# Tuning a nanobody against a MerR family regulator

The target was a MerR family DNA-binding transcriptional regulator from an unclassified Paenibacillus, possibly just one domain of it. The binder was a 119-residue nanobody.

Target sequence: MDYRPKNLGEKYGLSASTLRNYEAKGLMPPADRSSNGYRMFTERHEAYLACIQAMAPAFGMDVTSEVMHCLGRNELDDAMWIVRD

Starting nanobody: QVQLQESGGGLVQSGGSLRLSCAASRNISSFLHVGWYRQAPGNQRELVASINIGGITNYVDSVKGRFTISRDIAENTVYLQMNSLNPEDTAVYYCKGYILVRGRLVDYWGKGTQVTVSS

Structure prediction before any mutation:
């Protein structure tokens, strides 16, 4: 699958700038970088987008943003905690 | 402990069809995203198809038009219908699903199911 921002955005009906805005606002992790330095998303980024799209119509973006920030904080905590245990 | 379980694999002749299923071992929240992956001997595991909770699907070029991913929301089960199979489709097929668990985005792998396509 082609996880470049343009291709992922097209699949989800979002512009590349909307995806960058989501990254900047902390609603999803930053894109990875390819060996050539291009921004590349992953299946995990796609799961974050799916979460946003499932929640926003029902709860609005304010609540959705709060949940997504919680997910981001928990991932950082998990990475720092589990190093070996 | 949640485990994903694949079923529906087996031996089929070239041109045949199989339908794979992926379900959780117990009731869980709906999958946000599920992917089917395959791994042939000597190769890396590769994504084949995926579907998200909103119904958005993706396919690799080699399976477009032959494979269809779908989901049953009520059963929280994801299917991969594989038509027009050829020997290059021979692999172990795995599902991988993402769900929210207590404010965390958690992924689970299945154990895999063998698909063998004879000429």

The starting design sat against a mostly helical surface. Its CDR1 lay over the target's E46, A47 and C51, CDR2 reached K11 and Y12, and CDR3 stretched from E43 and R44 across to L71, N74 and D78. The framework joined in, with the binder's Y37 hydrogen bonding to the target's E43. Numbering is sequential along each chain and follows no antibody scheme.

Every structure and effect here was computed from a model of the complex, and none was measured. Each round altered the reference, meaning the best design up to that point.

## CDR3 and the surface from E43 to N74

Round 1 made L100→V/D107→N, a large predicted loss. The binder's L100 had rested against the target's L71, and D107 had formed a salt bridge with R44. Valine has less reach and asparagine has no charge, so either could have mattered, but the model could not place the variant reliably.

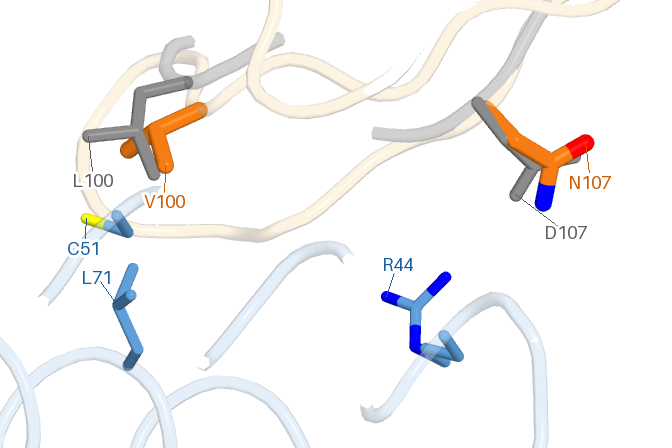
L100→V/D107→N laid onto the earlier pose near R44, C51 and L71, with old side chains in gray, new ones in orange and target residues in blue. Dashes in these pictures mark polar contacts in a single prediction; the text counts only contacts that most of the models share.

With Y98→W/G103→K, round 2 was far less likely to bind, by the model. Y98 had covered the target's E43, R44 and A47 and hydrogen bonded to E43, while G103 bonded to N74 through its backbone. Both replacements added bulk, but with no dependable pose, neither could be singled out.

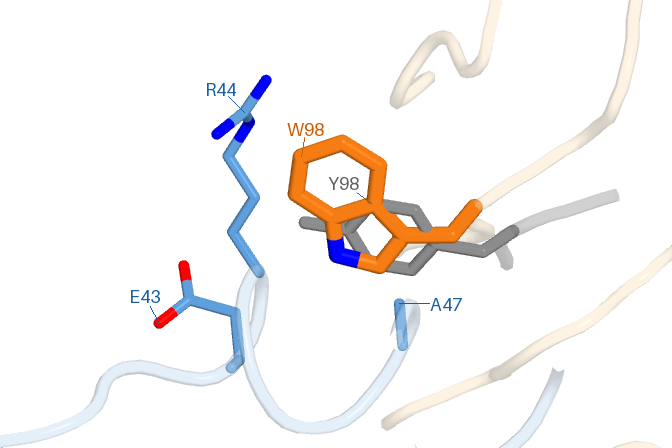
Y98→W beside the target's E43, R44 and A47.

Round 3 tested K96→L alone, and it was predicted to be damaging. The lysine had formed a salt bridge with the target's E43. Leucine cannot pair with a carboxylate, a plausible reason why the model lost confidence in the complex.

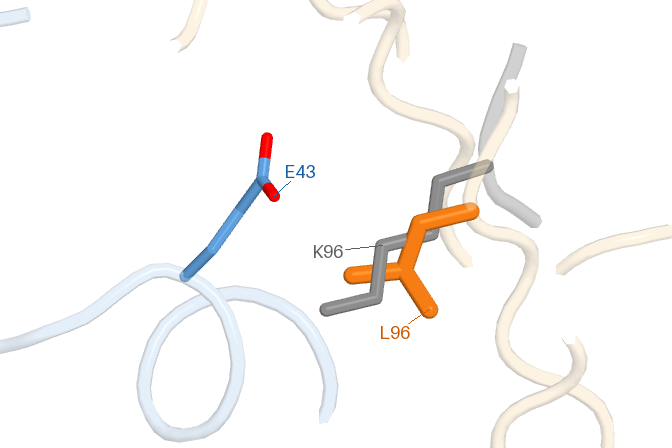
K96→L next to the target's E43.

L100→I, in round 4, gave a better predicted binder and became the reference. Isoleucine touched the target's L71 just as leucine had. Its branch near the backbone may have suited this hydrophobic spot, though the contacts alone did not explain the gain.

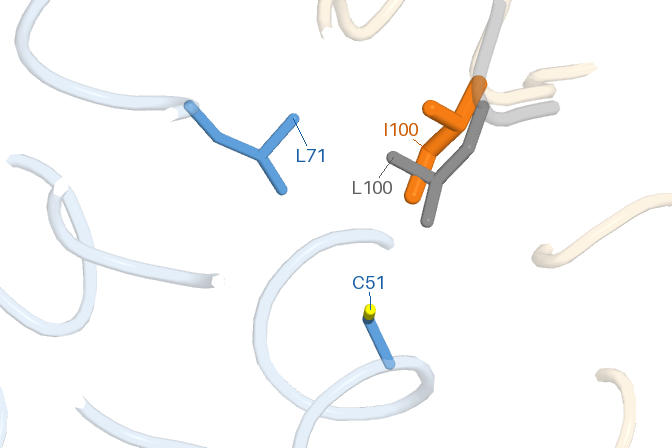
L100→I with the target's C51 and L71.

## The middle of the site, from R44 to C51

Round 5 combined L32→D/L105→V and was predicted to be severely damaging. The binder's L32 had leaned on the target's C51. L105 had lain across R44, A47 and Y48, with a backbone hydrogen bond to R44. A charge at one greasy contact and a shorter side chain at the other were both suspects, and no trustworthy pose emerged to separate them.

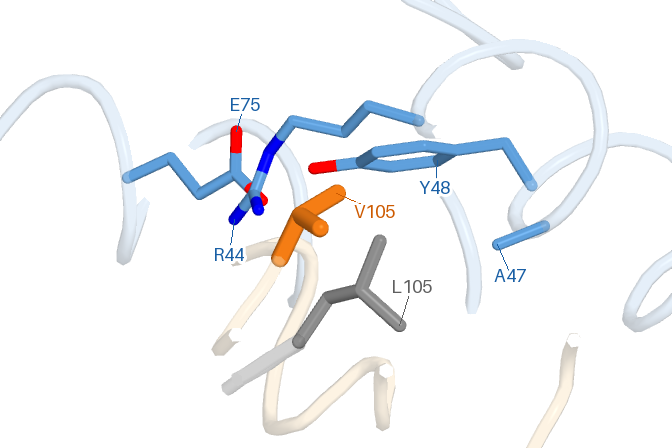
L105→V laid onto the earlier pose among the target's R44, A47, Y48 and E75.

Y59→N/L105→F followed in round 6, yielding a much poorer predicted binder. The binder's Y59 had only grazed the target's M1, whereas L105 was well engaged. That might point to the phenylalanine, but the placement was uncertain and neither substitution was tested alone.

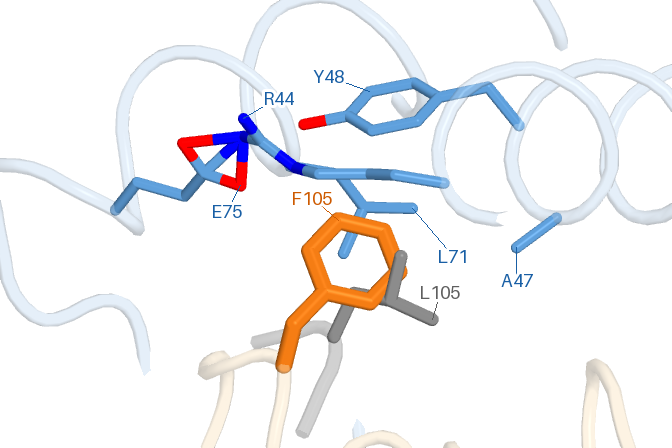
L105→F near the target's R44, A47, Y48, L71 and E75.

In round 7, H33→L produced a large predicted gain and was carried forward. Histidine had hydrogen bonded to the target's E46 and touched A47. Leucine gave up the bond, stayed against both residues and also reached E43, while the binder's N52 stopped packing against Y12. Glutamate has a nonpolar stem beneath its charge, and those stems, together with the alanine, probably made a good seat for leucine.

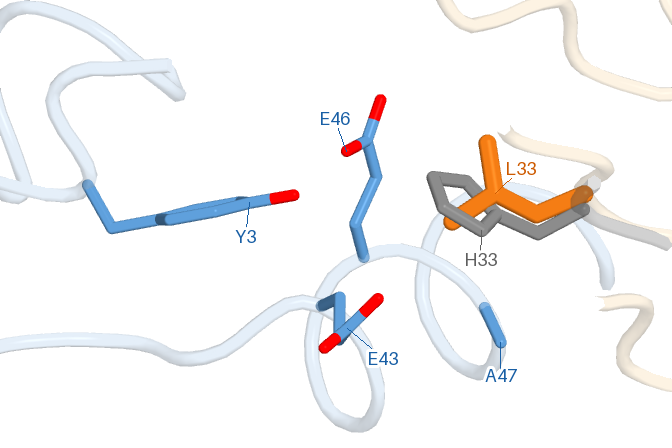
H33→L among the target's Y3, E43, E46 and A47.

## CDR2 and the contacts at L71 and A47

Round 8, I53→V/I100→Y, was a predicted loss. The binder's residue 53 skimmed the target's A50 and A54 both before and after. Tyrosine kept the L71 contact and added V67, but the binder's N52 no longer pressed against A50. Reaching more of the target did not guarantee a better result.

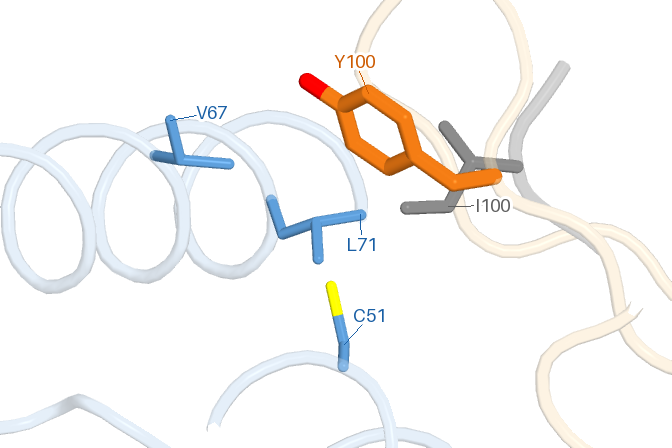
I100→Y with the target's C51, V67 and L71.

N52→S/I56→V was predicted to be advantageous in round 9, and both substitutions entered the reference. N52 had hydrogen bonded to the target's Y12 and touched A50, whereas serine only brushed them. Valine retained isoleucine's contacts with K11 and Y12. Smaller side chains may have let CDR2 settle more comfortably, though neither could take the credit alone.

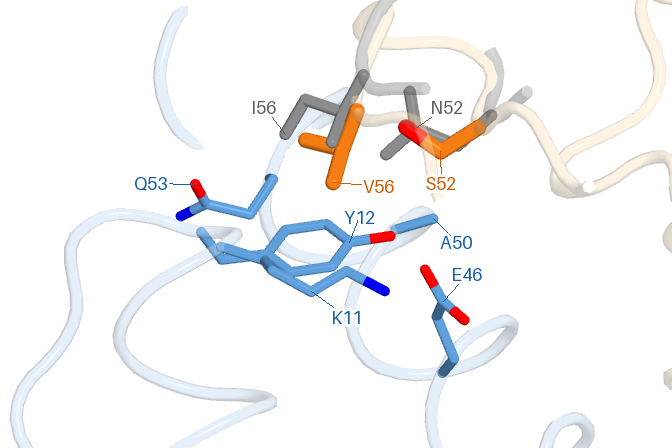
N52→S/I56→V near the target's K11, Y12, E46, A50 and Q53.

Round 10 brought L33→M/I100→Y and a steep predicted loss. Methionine held on to the target's E46 and A47 but lost E43. Tyrosine again met V67 and L71, and the binder's I53 gained contact with A54. Tyrosine at 100 had now appeared in two losing pairs, which cast suspicion on it without isolating it.

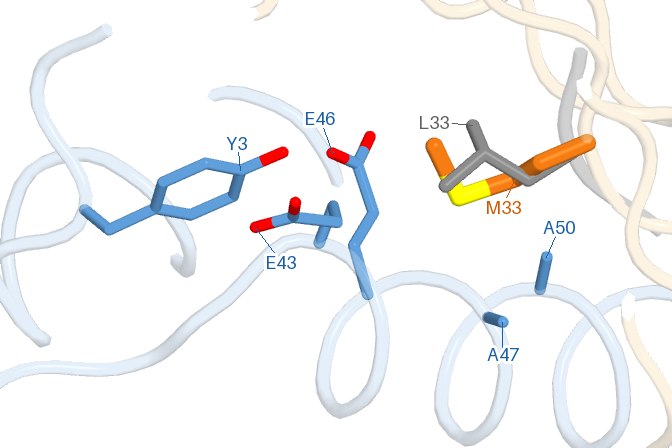
L33→M beside the target's Y3, E43, E46, A47 and A50.

N58→S, in round 11, was predicted to be tolerated, leaving the reference unchanged. Like asparagine, serine touched the target's M1 and hydrogen bonded to K11. It also nestled against K11, and the binder's S52 moved into contact with Y12. Either small polar residue seemed able to do the job.

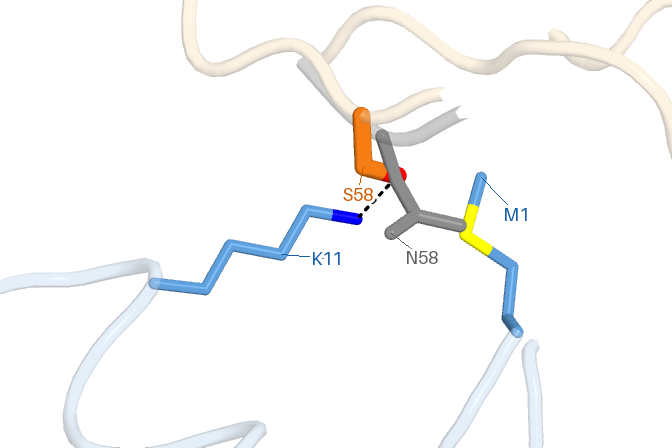
N58→S with the target's M1 and K11.

## CDR3 along R44, Y48 and L71

Round 12 introduced G103→V/L105→W, which was about as likely to bind, by the model, and was not kept. Valine preserved the backbone bond to the target's N74 and added contacts with C70 and L71. Tryptophan covered R44, A47 and Y48, reached L71 and hydrogen bonded to Y48, but the backbone bond to R44 disappeared. The trade may simply have evened out. It also showed that bulk at these positions could be accommodated, so size alone was a poor explanation for rounds 2 and 6.

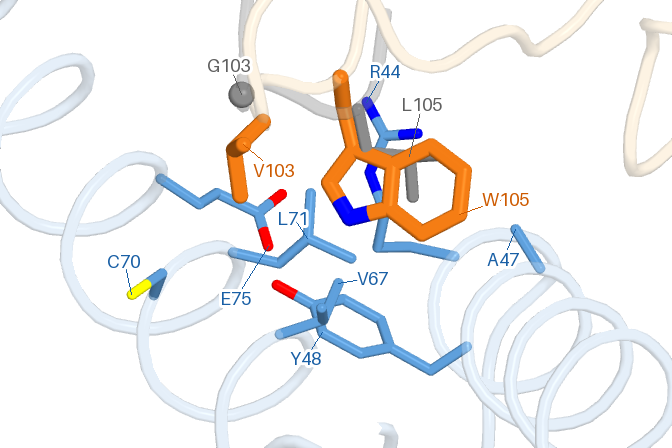
G103→V/L105→W among the target's R44, A47, Y48, V67, C70, L71 and E75.

Y98→D made round 13 a far poorer predicted binder. Tyrosine had spanned the target's E43, R44 and A47, by now without its hydrogen bond. With aspartate the pose shifted, leaving residue 98 only just in reach of the target's F59 and pulling the binder's L33 off E43. Losing the ring and bringing a negative charge toward E43 could both have contributed.

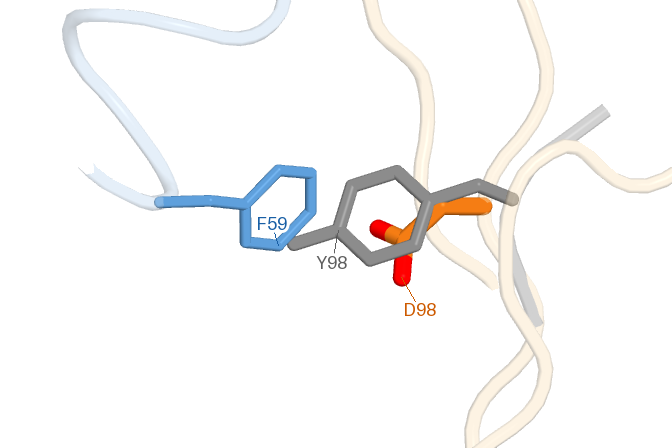
Y98→D near the target's F59, with the old binder laid onto the new pose.

Round 14 tried Y98→V, also predicted to be highly damaging. The model found no convincing placement. Since valine is uncharged, repulsion could not explain both results, and tyrosine's broad coverage of E43, R44 and A47 was the likelier common factor.

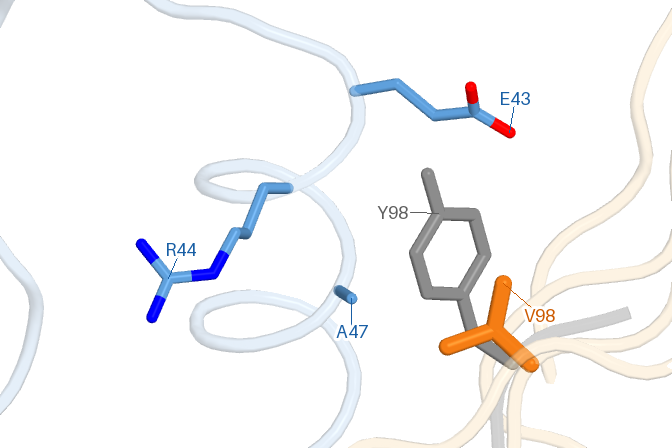
Y98→V beside the target's E43, R44 and A47.

## The K11 and Y12 patch, and CDR1

In round 15, V56→D caused a large predicted loss. Aspartate still touched the target's K11 and Y12, and the binder's S52 gained contact with Y12, but no salt bridge to the lysine appeared. The patch probably presented a lysine stem and an aromatic ring, which would suit valine or isoleucine better than a carboxylate.

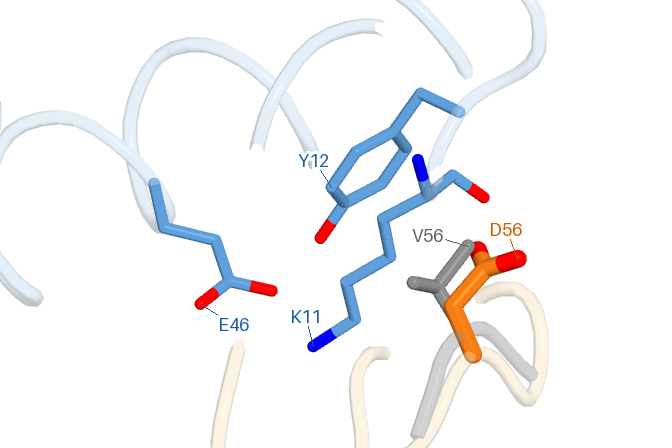
V56→D with the target's K11, Y12 and E46.

L32→R/L33→P left round 16 much less likely to bind, by the model. The leucines had covered the target's C51, E43, E46 and A47, and the variant had no reliable pose. Arginine brought charge to a nonpolar contact and proline could have distorted CDR1, so either might have been responsible.

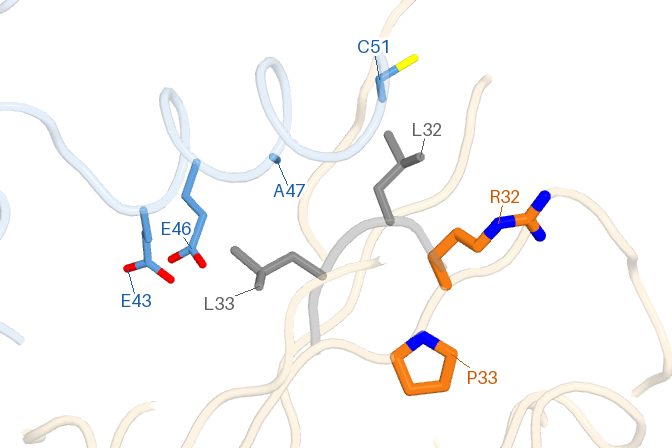
L32→R/L33→P laid onto the earlier pose near the target's E43, E46, A47 and C51.

Round 17 paired N58→S/V106→L for a predicted gain, making a new reference. Serine behaved at the target's M1 and K11 as it had in round 11, and the binder's L32 gained contact with A47. Because N58→S alone had been neutral, V106→L appeared to matter, on its own or in combination. Neither valine nor leucine at 106 touched the target consistently, so the effect may have come indirectly through the shape of CDR3.

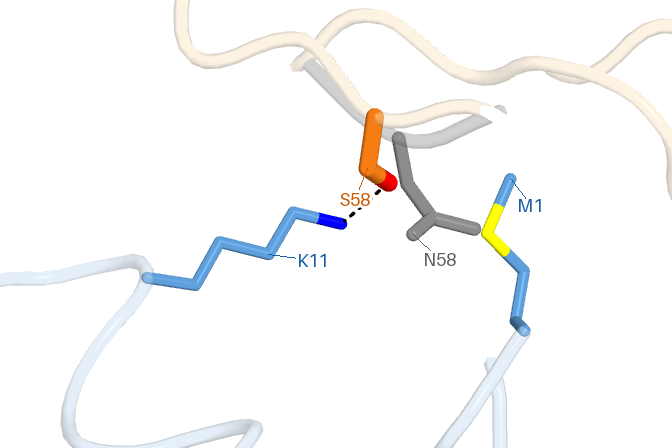
N58→S next to the target's M1 and K11.

## What the target asks of a binder

The round 17 design was the best overall, carrying H33→L/N52→S/I56→V/N58→S/L100→I/V106→L. It was a far better predicted binder than the start, with a confidently modelled interface.

Final nanobody: QVQLQESGGGLVQSGGSLRLSCAASRNISSFLLVGWYRQAPGNQRELVASISIGGVTSYVDSVKGRFTISRDIAENTVYLQMNSLNPEDTAVYYCKGYIIVRGRLLDYWGKGTQVTVSS

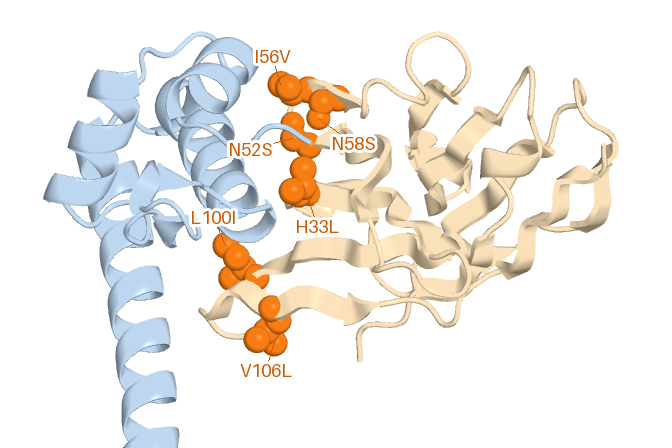
The final complex, with the target in pale blue, the binder in pale orange and side chains that differ from the start as orange spheres.

The predictions favored nonpolar cover over the target's E43, R44, E46 and A47, despite the charges there. The binder's L33 and Y98 supplied it, with L32 on A47 and C51 and L105 extending to Y48. On either side, the model preferred compact aliphatic residues, with I100 against L71 and V56 against K11 and Y12. Small polar serines suited positions 52 and 58.

The favored design also kept the binder's R104 and D107 in salt bridges with the target's D78 and R44. Hydrogen bonds ran from Y37 to E43, from S58 to K11, and from the backbones of G103 and L105 to N74 and R44. Lysine at 96 was preferred to leucine when tested, although its salt bridge was absent from the final model.

The predictions argued most directly against shrinking Y98 or placing an acid at 56. Charge at 32, methionine or proline at 33, and tyrosine at 100 appeared only in losing pairs, so those warnings were less certain. Overall, the model favored modest, well-fitting side chains over extra bulk that merely touched more of the target.